# Nanobody design against a mimivirus ankyrin repeat protein

The target was an ankyrin repeat-containing protein from Acanthamoeba polyphaga mimivirus, and the binder was a 117-residue nanobody (VHH). All structures and binding effects described here were computed, not measured.

Target sequence: MNFISANKIDHYEDILNYLLSHNIDISGHDNIAIMIAVQRKNLSMVKKLVEYGADIHANNDRALKLAVDDIEMFQYIVDMGADIHIDNDYCIRAATLIFNFDLLQFLVELGCDINIGNGYLLRTIINADFYYHRTITKNNVFEIVKYINVNSLGPHELTNCIHVHKNIELIKLLSDYGADFTFINKFCVMNEYEENVVDILKNHGLKYESILKFVLKYQSFMH

Starting nanobody: QVQLVESGGGLVQPGGSLRLSCAASRSKIYLYRMGWYRQAPGKERESVASHRLFSPAEYADSVKGRFTISRDNAKNTVYLQMNSLKPEDTAVYYCTTYSLARKETSWGQGTQVTVSS

A model of the two together, with the target as the first chain:
Amino acid sequence: MNFISANKIDHYEDILNYLLSHNIDISGHDNIAIMIAVQRKNLSMVKKLVEYGADIHANNDRALKLAVDDIEMFQYIVDMGADIHIDNDYCIRAATLIFNFDLLQFLVELGCDINIGNGYLLRTIINADFYYHRTITKNNVFEIVKYINVNSLGPHELTNCIHVHKNIELIKLLSDYGADFTFINKFCVMNEYEENVVDILKNHGLKYESILKFVLKYQSFMH
Amino acid sequence: QVQLVESGGGLVQPGGSLRLSCAASRSKIYLYRMGWYRQAPGKERESVASHRLFSPAEYADSVKGRFTISRDNAKNTVYLQMNSLKPEDTAVYYCTTYSLARKETSWGQGTQVTVSS
């Protein structure tokens, strides 16, 4: 049986239970049977396959990497001794990309570095498109900046906060935690920033020093 | 093993305010889900407020807008600010942590809050 094709079969669990009842070697094809059970989020089947000799750590802990969207499965595989740092901390990077914050907390509890990759977590979240209805992402950024050094943010991330997200509360929060928006003075051309963003900042009466000074300086310079 | 010690409970009149504190030791509080539970006489224990790493705080509907969970990482302390208190808020209040990694809940000893005329 082609295991790639078996992953798409409606009766995968029935077929696998039949094979197990006949003592068929389920570790064949690089333990593909257990990988499919992980992808189907079937923890009971994963436990059964391990009982019957499947190697949950096969293929460089592939099962652990497949489980980043299923924290219960992930916990089981870690309890079985999987390396949470496999492939240059793949799991915390993947949890970040899919915004699995429960898994992020679990990994941090286990000792994963919240500042991995010189602020990869904060950069990835800020670069995410909030306009794809990720309202939780915006609220989670407000919480995350309390724990992560905002100096890991560069001009690209800070420009996205101003130009793409247009989120005055986020800009103020980042500035309060030490983010330096003064780089705008070096790249200040009205054509690079939408005029409505400048007007929004002016119309809301923002008083925090770095942004207000930028708006006033820019307008003065252009005259 | 984290240790939790609550304080700040007492007797208060309806409409009053109290601030509960929960000092943590043996672990840093930002590693865990932090929460407040309460148990009124003859009732089951219920969640009042919780805060997970990277997520906004969540509140029971009965206290939303009146109670605020917060923390001070430097003091390793969690707070519950309780405003506009009602007699229905009378309970023993417990500070909790939950470790996802160990599937373990740690509880404080509880502090009594009584809202009465």
């Amino acid at each position: 049986m082609n295991f790639i094709s078996a992953n798409k079969i409606d009766h995968y669990e029935d077929i696998l239970n039949y094979l197990l009842s006949h003592n068929i070697d389920i570790s064949g094809h690089d333990n593909i049977a257990i990988m499919i059970a992980v992808q189907r989020k079937n923890l009971s089947m994963v436990k059964k396959l391990v009982e019957y000799g499947a190697d949950i750590h096969a293929n460089n802990d592939r099962a652990l990497k497949l489980a980043v969207d299923d924290i219960e499965m992930f916990q089981y595989i870690v309890d079985m001794g999987a390396d949470i740092h496999i492939d240059n901390d793949y799991c915390i990077r993947a949890a970040t990309l899919i915004f699995n914050f429960d898994l992020l907390q679990f990994l941090v509890e286990l000792g994963c570095d919240i500042n991995i990759g010189n602020g990869y977590l904060l950069r990835t979240i800020i670069n995410a498109d909030f306009y794809y209805h990720r309202t939780i992402t915006k609220n989670n950024v407000f919480e995350i900046v309390k724990y992560i050094n905002v100096n890991s943010l560069g001009p690209h991330e800070l420009t996205n906060c101003i130009h793409v997200h247009k989120n005055i509360e986020l800009i103020k929060l980042l500035s309060d935690y030490g983010a330096d928006f003064t780089f705008i003075n070096k790249f200040c051309v009205m054509n690079e920033y939408e005029e409505n963003v400048v007007d929004i900042l002016k119309n809301h009466g923002l008083k925090y020093e770095s942004i207000l000074k930028f708006v006033l300086k820019y307008q003065s310079f252009m005259h | 093993q984290v240790q939790l010690v609550e304080s700040g409970g007492g007797l208060v009149q309806p409409g009053g305010s109290l601030r509960l504190s929960c000092a943590a030791s043996r672990s840093k509080i930002y590693l865990y889900r932090m929460g407040w539970y309460r148990q009124a006489p003859g009732k089951e224990r219920e969640s009042v407020a919780s805060h997970r790493l990277f997520s906004p705080a969540e509140y029971a509907d009965s206290v939303k807008g009146r109670f605020t969970i917060s923390r001070d990482n430097a003091k390793n302390t969690v707070y519950l600010q309780m405003n506009s208190l009602k007699p229905e808020d009378t309970a023993v209040y417990y500070c909790t942590t939950y470790s996802l990694a160990r599937k373990e809940t740690s509880w404080g000893q509880g502090t009594q809050v009584t809202v009465s005329s």

The target site was mostly helical. It combined hydrophobic residues, including Phe101, Leu104, Phe106, Ile144 and Tyr147, with polar ones such as Gln75, Asp102, Gln105 and Glu109. Numbering runs sequentially along each chain rather than by an antibody scheme. All mutations were in the nanobody, and each round modified the incumbent, the best design up to then.

Round 1. With S55G and S99N installed, the nanobody was predicted to be an inferior binder. Ser55 in CDR2 had grazed the target's Phe101, Asn140 and Glu143, while Ser99 in CDR3 had hydrogen-bonded to its Glu109. The variant had no reliable pose. Glycine may have loosened its loop, or the longer asparagine may have misplaced the bond.

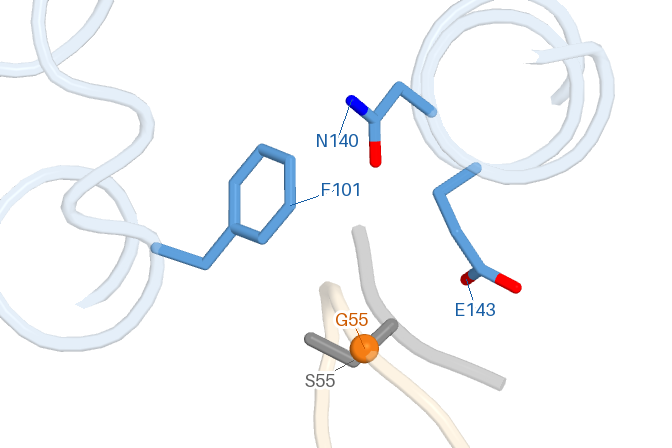
S55G beside target Phe101, Asn140 and Glu143, with the old side chain in gray, the new residue in orange and target residues in blue. Here and below, any dashes link polar atoms that lie close in one sampled model; the text follows the consensus of the predictions, so the two can differ.

Round 2. Upon L100V and K103Y in CDR3, the modelled complex was less favorable. Leu100 had packed against target Gln105 and Phe106 and made backbone hydrogen bonds to Gln75 and Glu109, while Lys103 had rested on Gln75. No convincing placement emerged, perhaps because valine has less reach than leucine.

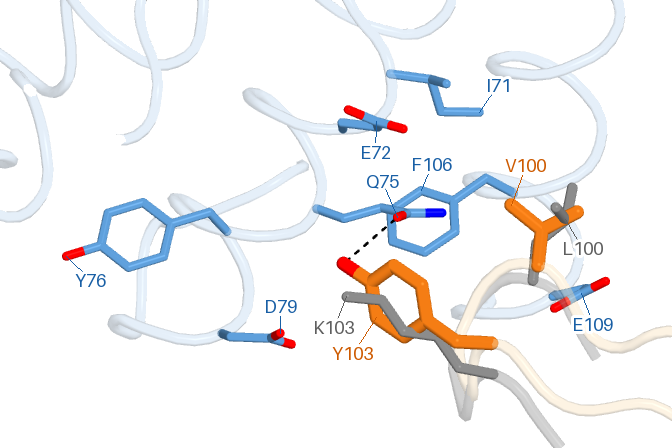
L100V and K103Y with target residues including Gln75, Phe106 and Glu109.

Round 3. The binder with L31T and F54D was predicted to underperform the incumbent. Leu31 in CDR1 had made only glancing contact, but Phe54 in CDR2 had nestled among target Phe101, Leu104, Ile114, Ile144 and Tyr147. The variant could not be placed with confidence. Burying a charge among such hydrophobic residues is costly, making aspartate the likelier cause.

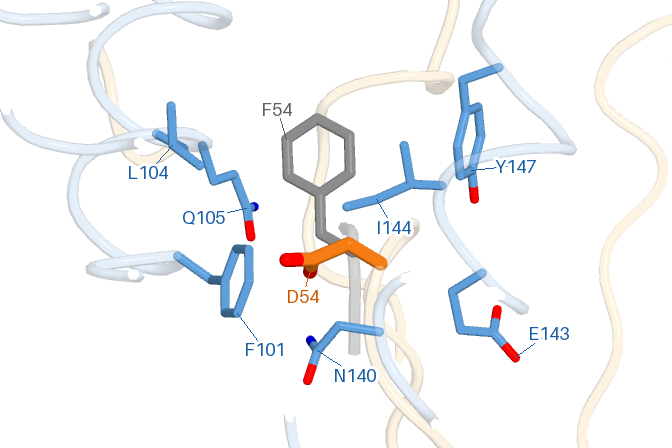
F54D laid onto the earlier pose, among target residues including Phe101, Leu104, Ile144 and Tyr147.

Round 4. The Y30F and S55M variant was a weaker predicted hit than the incumbent. Tyr30 in CDR1 had leaned on target Tyr147, and Ser55 had sat lightly against the surface. The new pose was uncertain, leaving open whether the missing hydroxyl at 30 or the added bulk at 55 mattered.

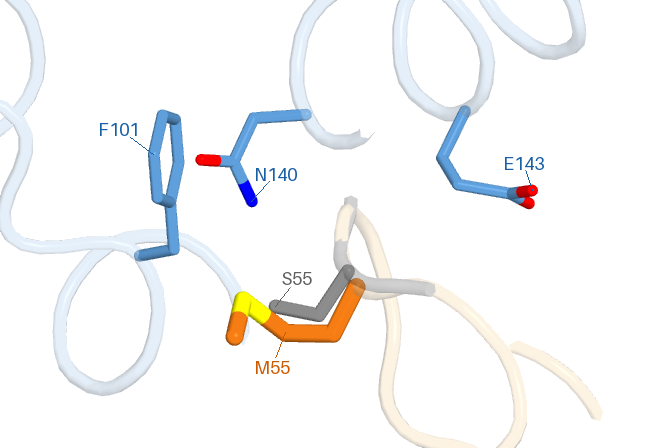
S55M near target Phe101, Asn140 and Glu143.

Round 5. For R52H and S55L, the computed call was worse. Arg52 in CDR2 had formed a salt bridge with target Asp102, which the shorter, mostly neutral histidine would struggle to replace. Leucine also enlarged the lightly touching position 55. No dependable pose was found.

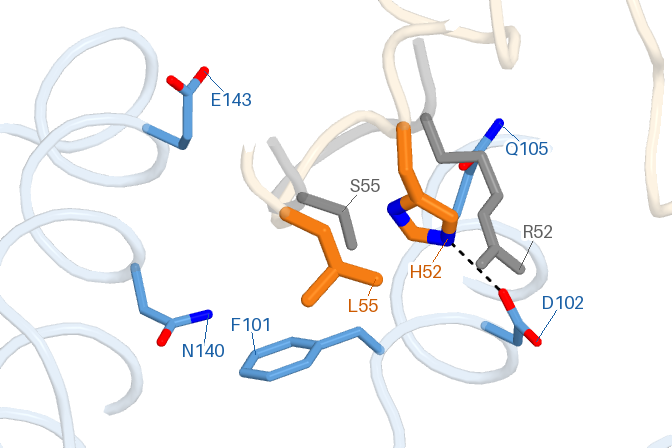
R52H and S55L with target residues including Phe101, Asp102 and Glu143.

Round 6. With Y30I and Y32F installed in CDR1, the nanobody was predicted to be a far superior binder. Ile30 kept the packing on target Tyr147, and Phe32 added Gln105 to the existing contact with Glu109. The pose shifted, bringing the binder's Leu31 onto target Leu104, Gln105 and Ile114, while His51 lost its hydrogen bond to target Glu143 and Leu53 left Gln105. Better hydrophobic burial of CDR1 may have outweighed those losses. Both mutations were carried forward.

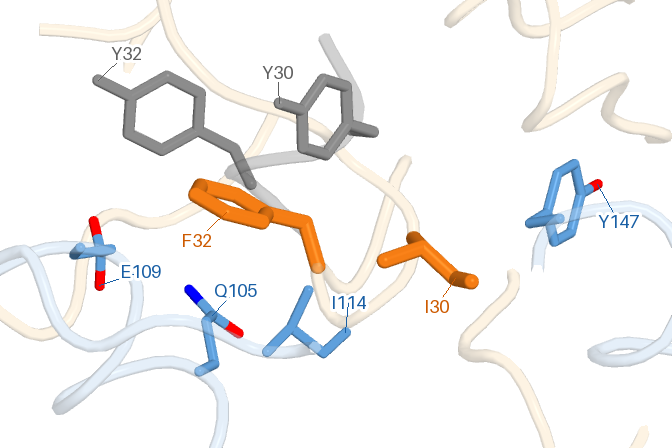
Y30I and Y32F with target Gln105, Glu109, Ile114 and Tyr147.

Round 7. Upon I29V and I30Y, the complex was expected to be less favorable. Val29 reached target Glu109, where Ile29 had made no steady contact, but the restored Tyr30 did not hold Tyr147. In the shifted pose, the binder's Arg33 gained a salt bridge to target Asp102, yet Leu31 lost all its newly acquired packing, plausibly the greater cost.

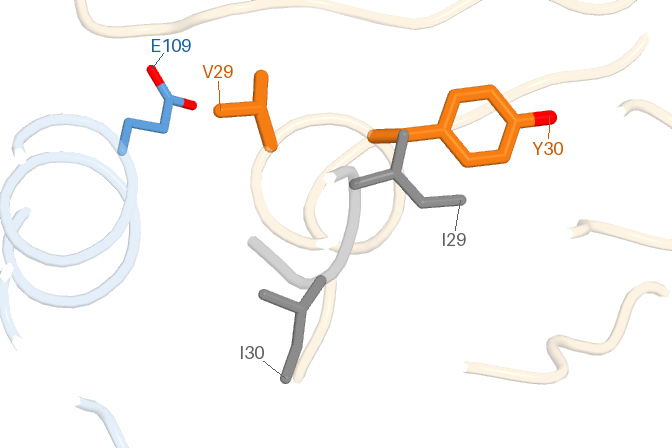
I29V and I30Y near target Glu109, with the old binder laid onto the new pose.

Round 8. The binder with R33T and S99N was predicted to underperform the incumbent by a wide margin. Arg33 in CDR1 had only brushed target Gln105, whereas Ser99 had bonded to Glu109. As in round 1, a variant carrying Asn99 lacked a credible pose, suggesting that serine fitted better, though this mutation was never tested alone.

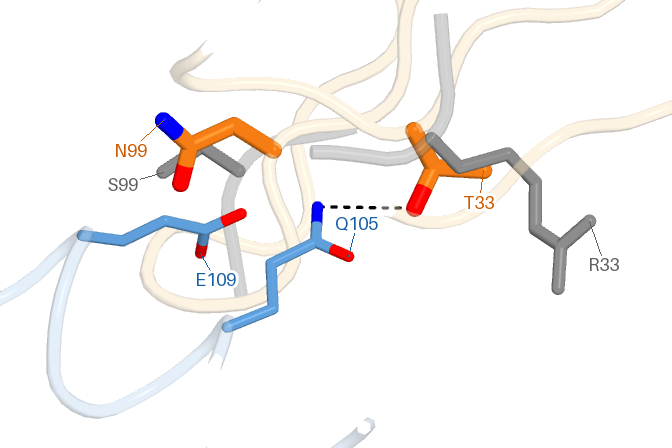
R33T and S99N near target Gln105 and Glu109.

Round 9. The F32L and F54Y variant was a weaker hit in the prediction. Leu32 still packed on target Gln105 and Glu109, and Tyr54 lay against Phe101 and Asn140 just as Phe54 had in the incumbent. The contacts did not explain the decline.

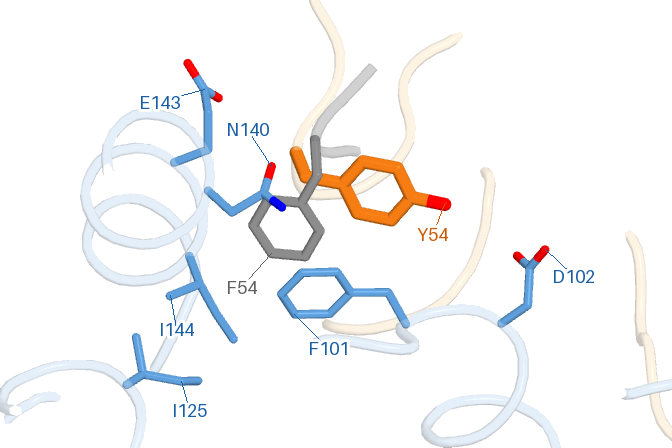
F54Y among target residues including Phe101, Asn140 and Ile144.

Round 10. For L31N and Y98N, the computed call was no real difference. Asn31 traded leucine's packing on target Leu104, Gln105 and Ile114 for a backbone hydrogen bond to Gln105 and contact with Glu109. In CDR3, Asn98 lost the backbone bond that Tyr98 had made to Gln105. As the pose moved, the binder's Ile30 and Leu53 gained such bonds, so gains and losses may have cancelled. The incumbent stayed.

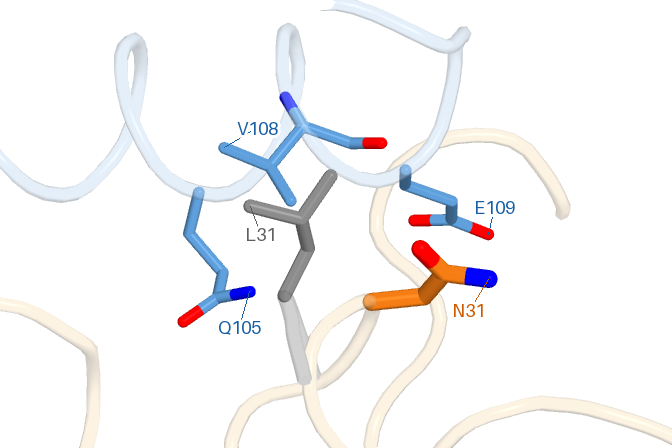
L31N near target Gln105, Val108 and Glu109, with the old binder laid onto the new pose.

Round 11. With R52K and K103G installed, the modelled binder proved inferior. Arg52 had both bridged to target Asp102 and hydrogen-bonded to Gln105, while Lys52 only skimmed Asp102. Gly103 gave up a faint contact with target Gln75, and the binder's Leu100 lost its bond there too. Positive charge alone seemed insufficient at 52, perhaps because arginine's broad guanidinium group can serve two partners.

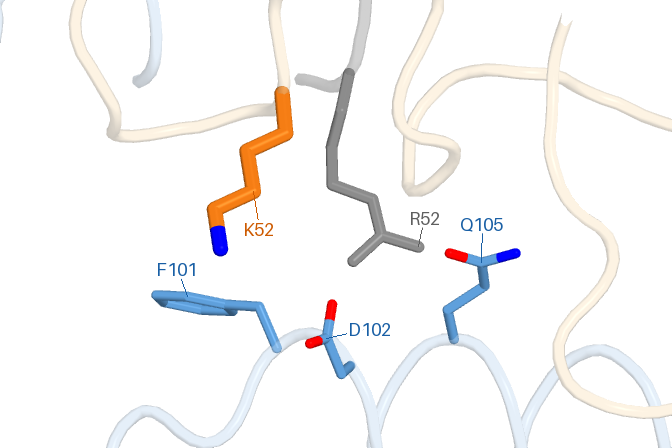
R52K with target Phe101, Asp102 and Gln105.

Round 12. Upon F32Y and L100Y, the predicted complex became more favorable. Tyr100 retained leucine's backbone bonds and its packing on target Asp102, Gln105 and Phe106, while also reaching Ile71 and hydrogen-bonding to Asp102. Tyr32 stayed on Glu109 and exchanged packing on Gln105 for a backbone bond to it. The pose shifted so that the binder's Ile30 and Leu31 bonded to Gln105 as well, although they left target Tyr147 and Leu104, respectively. The added hydrogen bonds probably helped, and the pair entered the incumbent together.

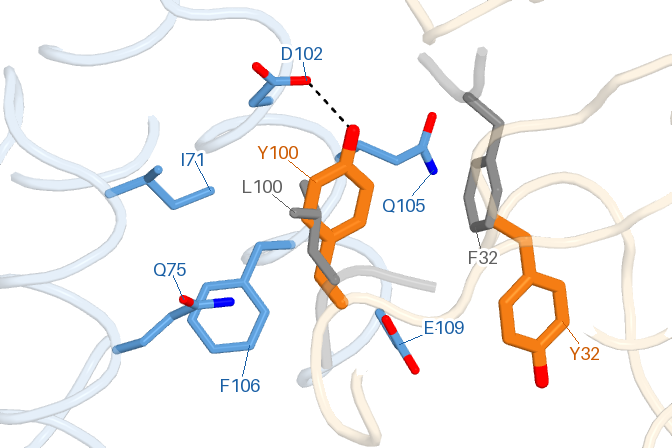
F32Y and L100Y with target residues including Ile71, Asp102, Gln105 and Glu109.

Round 13. The binder with S55Y and Y100R was expected to underperform the incumbent. Tyr55 kept serine's contact with target Phe101 and added a hydrogen bond to Asp102. Arg100 still touched Ile71, Phe106 and Glu109 but lost Gln75, Asp102 and Gln105. The binder's Ile30 and Leu31 also lost their bonds to Gln105. A flexible arginine may have filled the space less well than a ring.

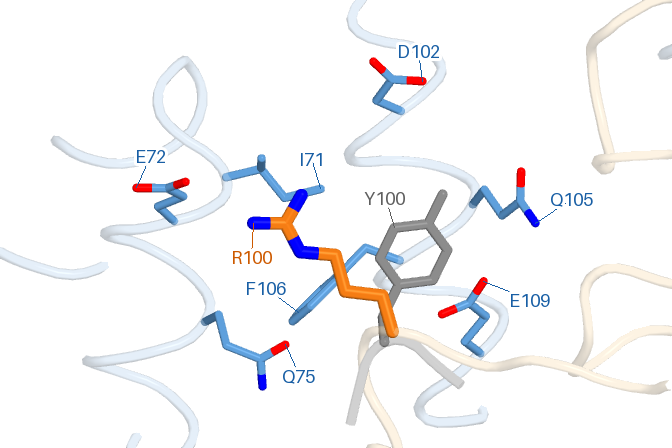
Y100R with target residues including Ile71, Gln75, Asp102 and Phe106.

Round 14. The Y100F and A101P variant was a much weaker predicted hit. Phenylalanine lacked the hydroxyl with which Tyr100 had presumably bonded to target Asp102. The binder's Ala101 had made a backbone hydrogen bond to target Glu109, which proline, having no amide hydrogen, cannot donate. Either change could explain why no trustworthy pose remained.

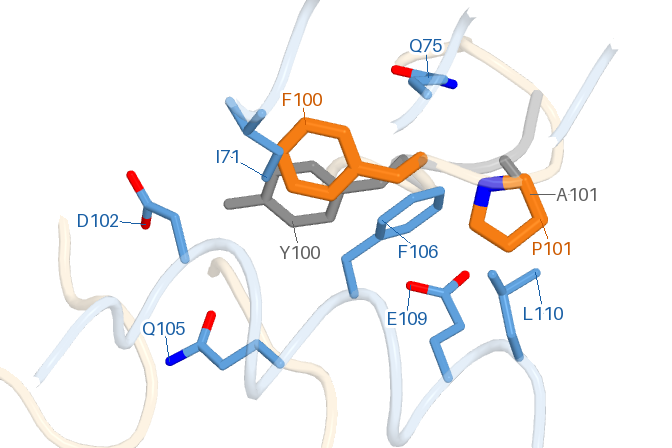
Y100F and A101P with target residues including Asp102, Phe106 and Glu109.

Round 15. For L31I and R52F, the computed call was far worse. Leu31 had packed on target Val108 and Glu109 and bonded to Gln105 through its backbone, while Arg52 had lain on Phe101 and paired with Asp102. The variant's placement was unresolved. Phenylalanine could not supply the salt bridge, and beta-branched isoleucine may have disturbed CDR1.

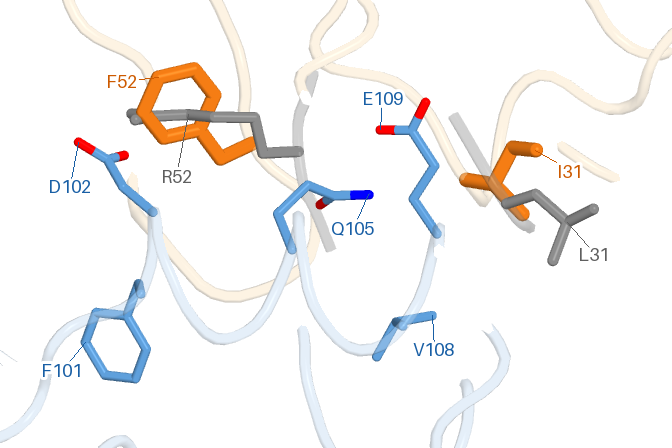
L31I and R52F with target residues including Phe101, Asp102, Gln105 and Val108.

The best design came from round 12. Because position 32 had reverted to tyrosine, it differed from the start only by Y30I and L100Y. It was predicted to bind far better than the start, with moderate confidence in its interface.

Final nanobody: QVQLVESGGGLVQPGGSLRLSCAASRSKIILYRMGWYRQAPGKERESVASHRLFSPAEYADSVKGRFTISRDNAKNTVYLQMNSLKPEDTAVYYCTTYSYARKETSWGQGTQVTVSS

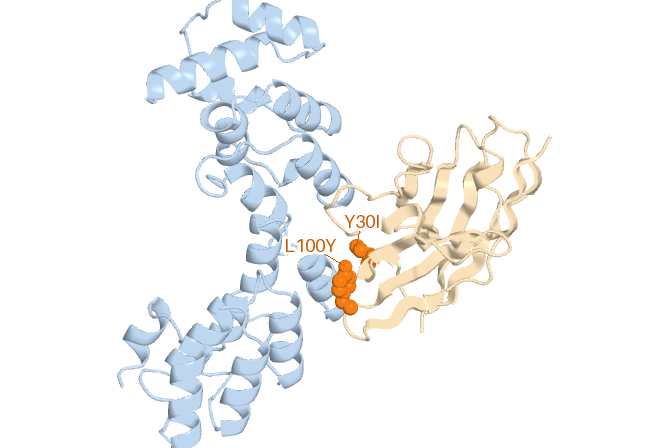
The whole final complex, with the target in pale blue, the binder in pale orange and side chains that differ from the start as orange spheres.

Overall, the predictions favored a hydrophobic anchor bordered by hydrogen bonds. The binder's Phe54 supplied the anchor, packing among target residues including Phe101, Leu104, Ile114, Leu121, Ile144 and Tyr147. Target Asp102 was best served by arginine at binder position 52 and tyrosine at 100, whose ring also covered target Ile71 and Phe106. Target Gln105 bonded to the backbones of binder residues 30 to 32 and 53, with isoleucine preferred at 30. Target Glu109 was held by the binder's small Ser99 and the backbones of Tyr100 and Ala101.

The predictions argued against replacing Arg52, adding polarity at 54, swapping Ser55 for glycine or a bulky residue, or placing asparagine at 99 or proline at 101. Every mutation was tested with a partner, so these single-position preferences remained inferences.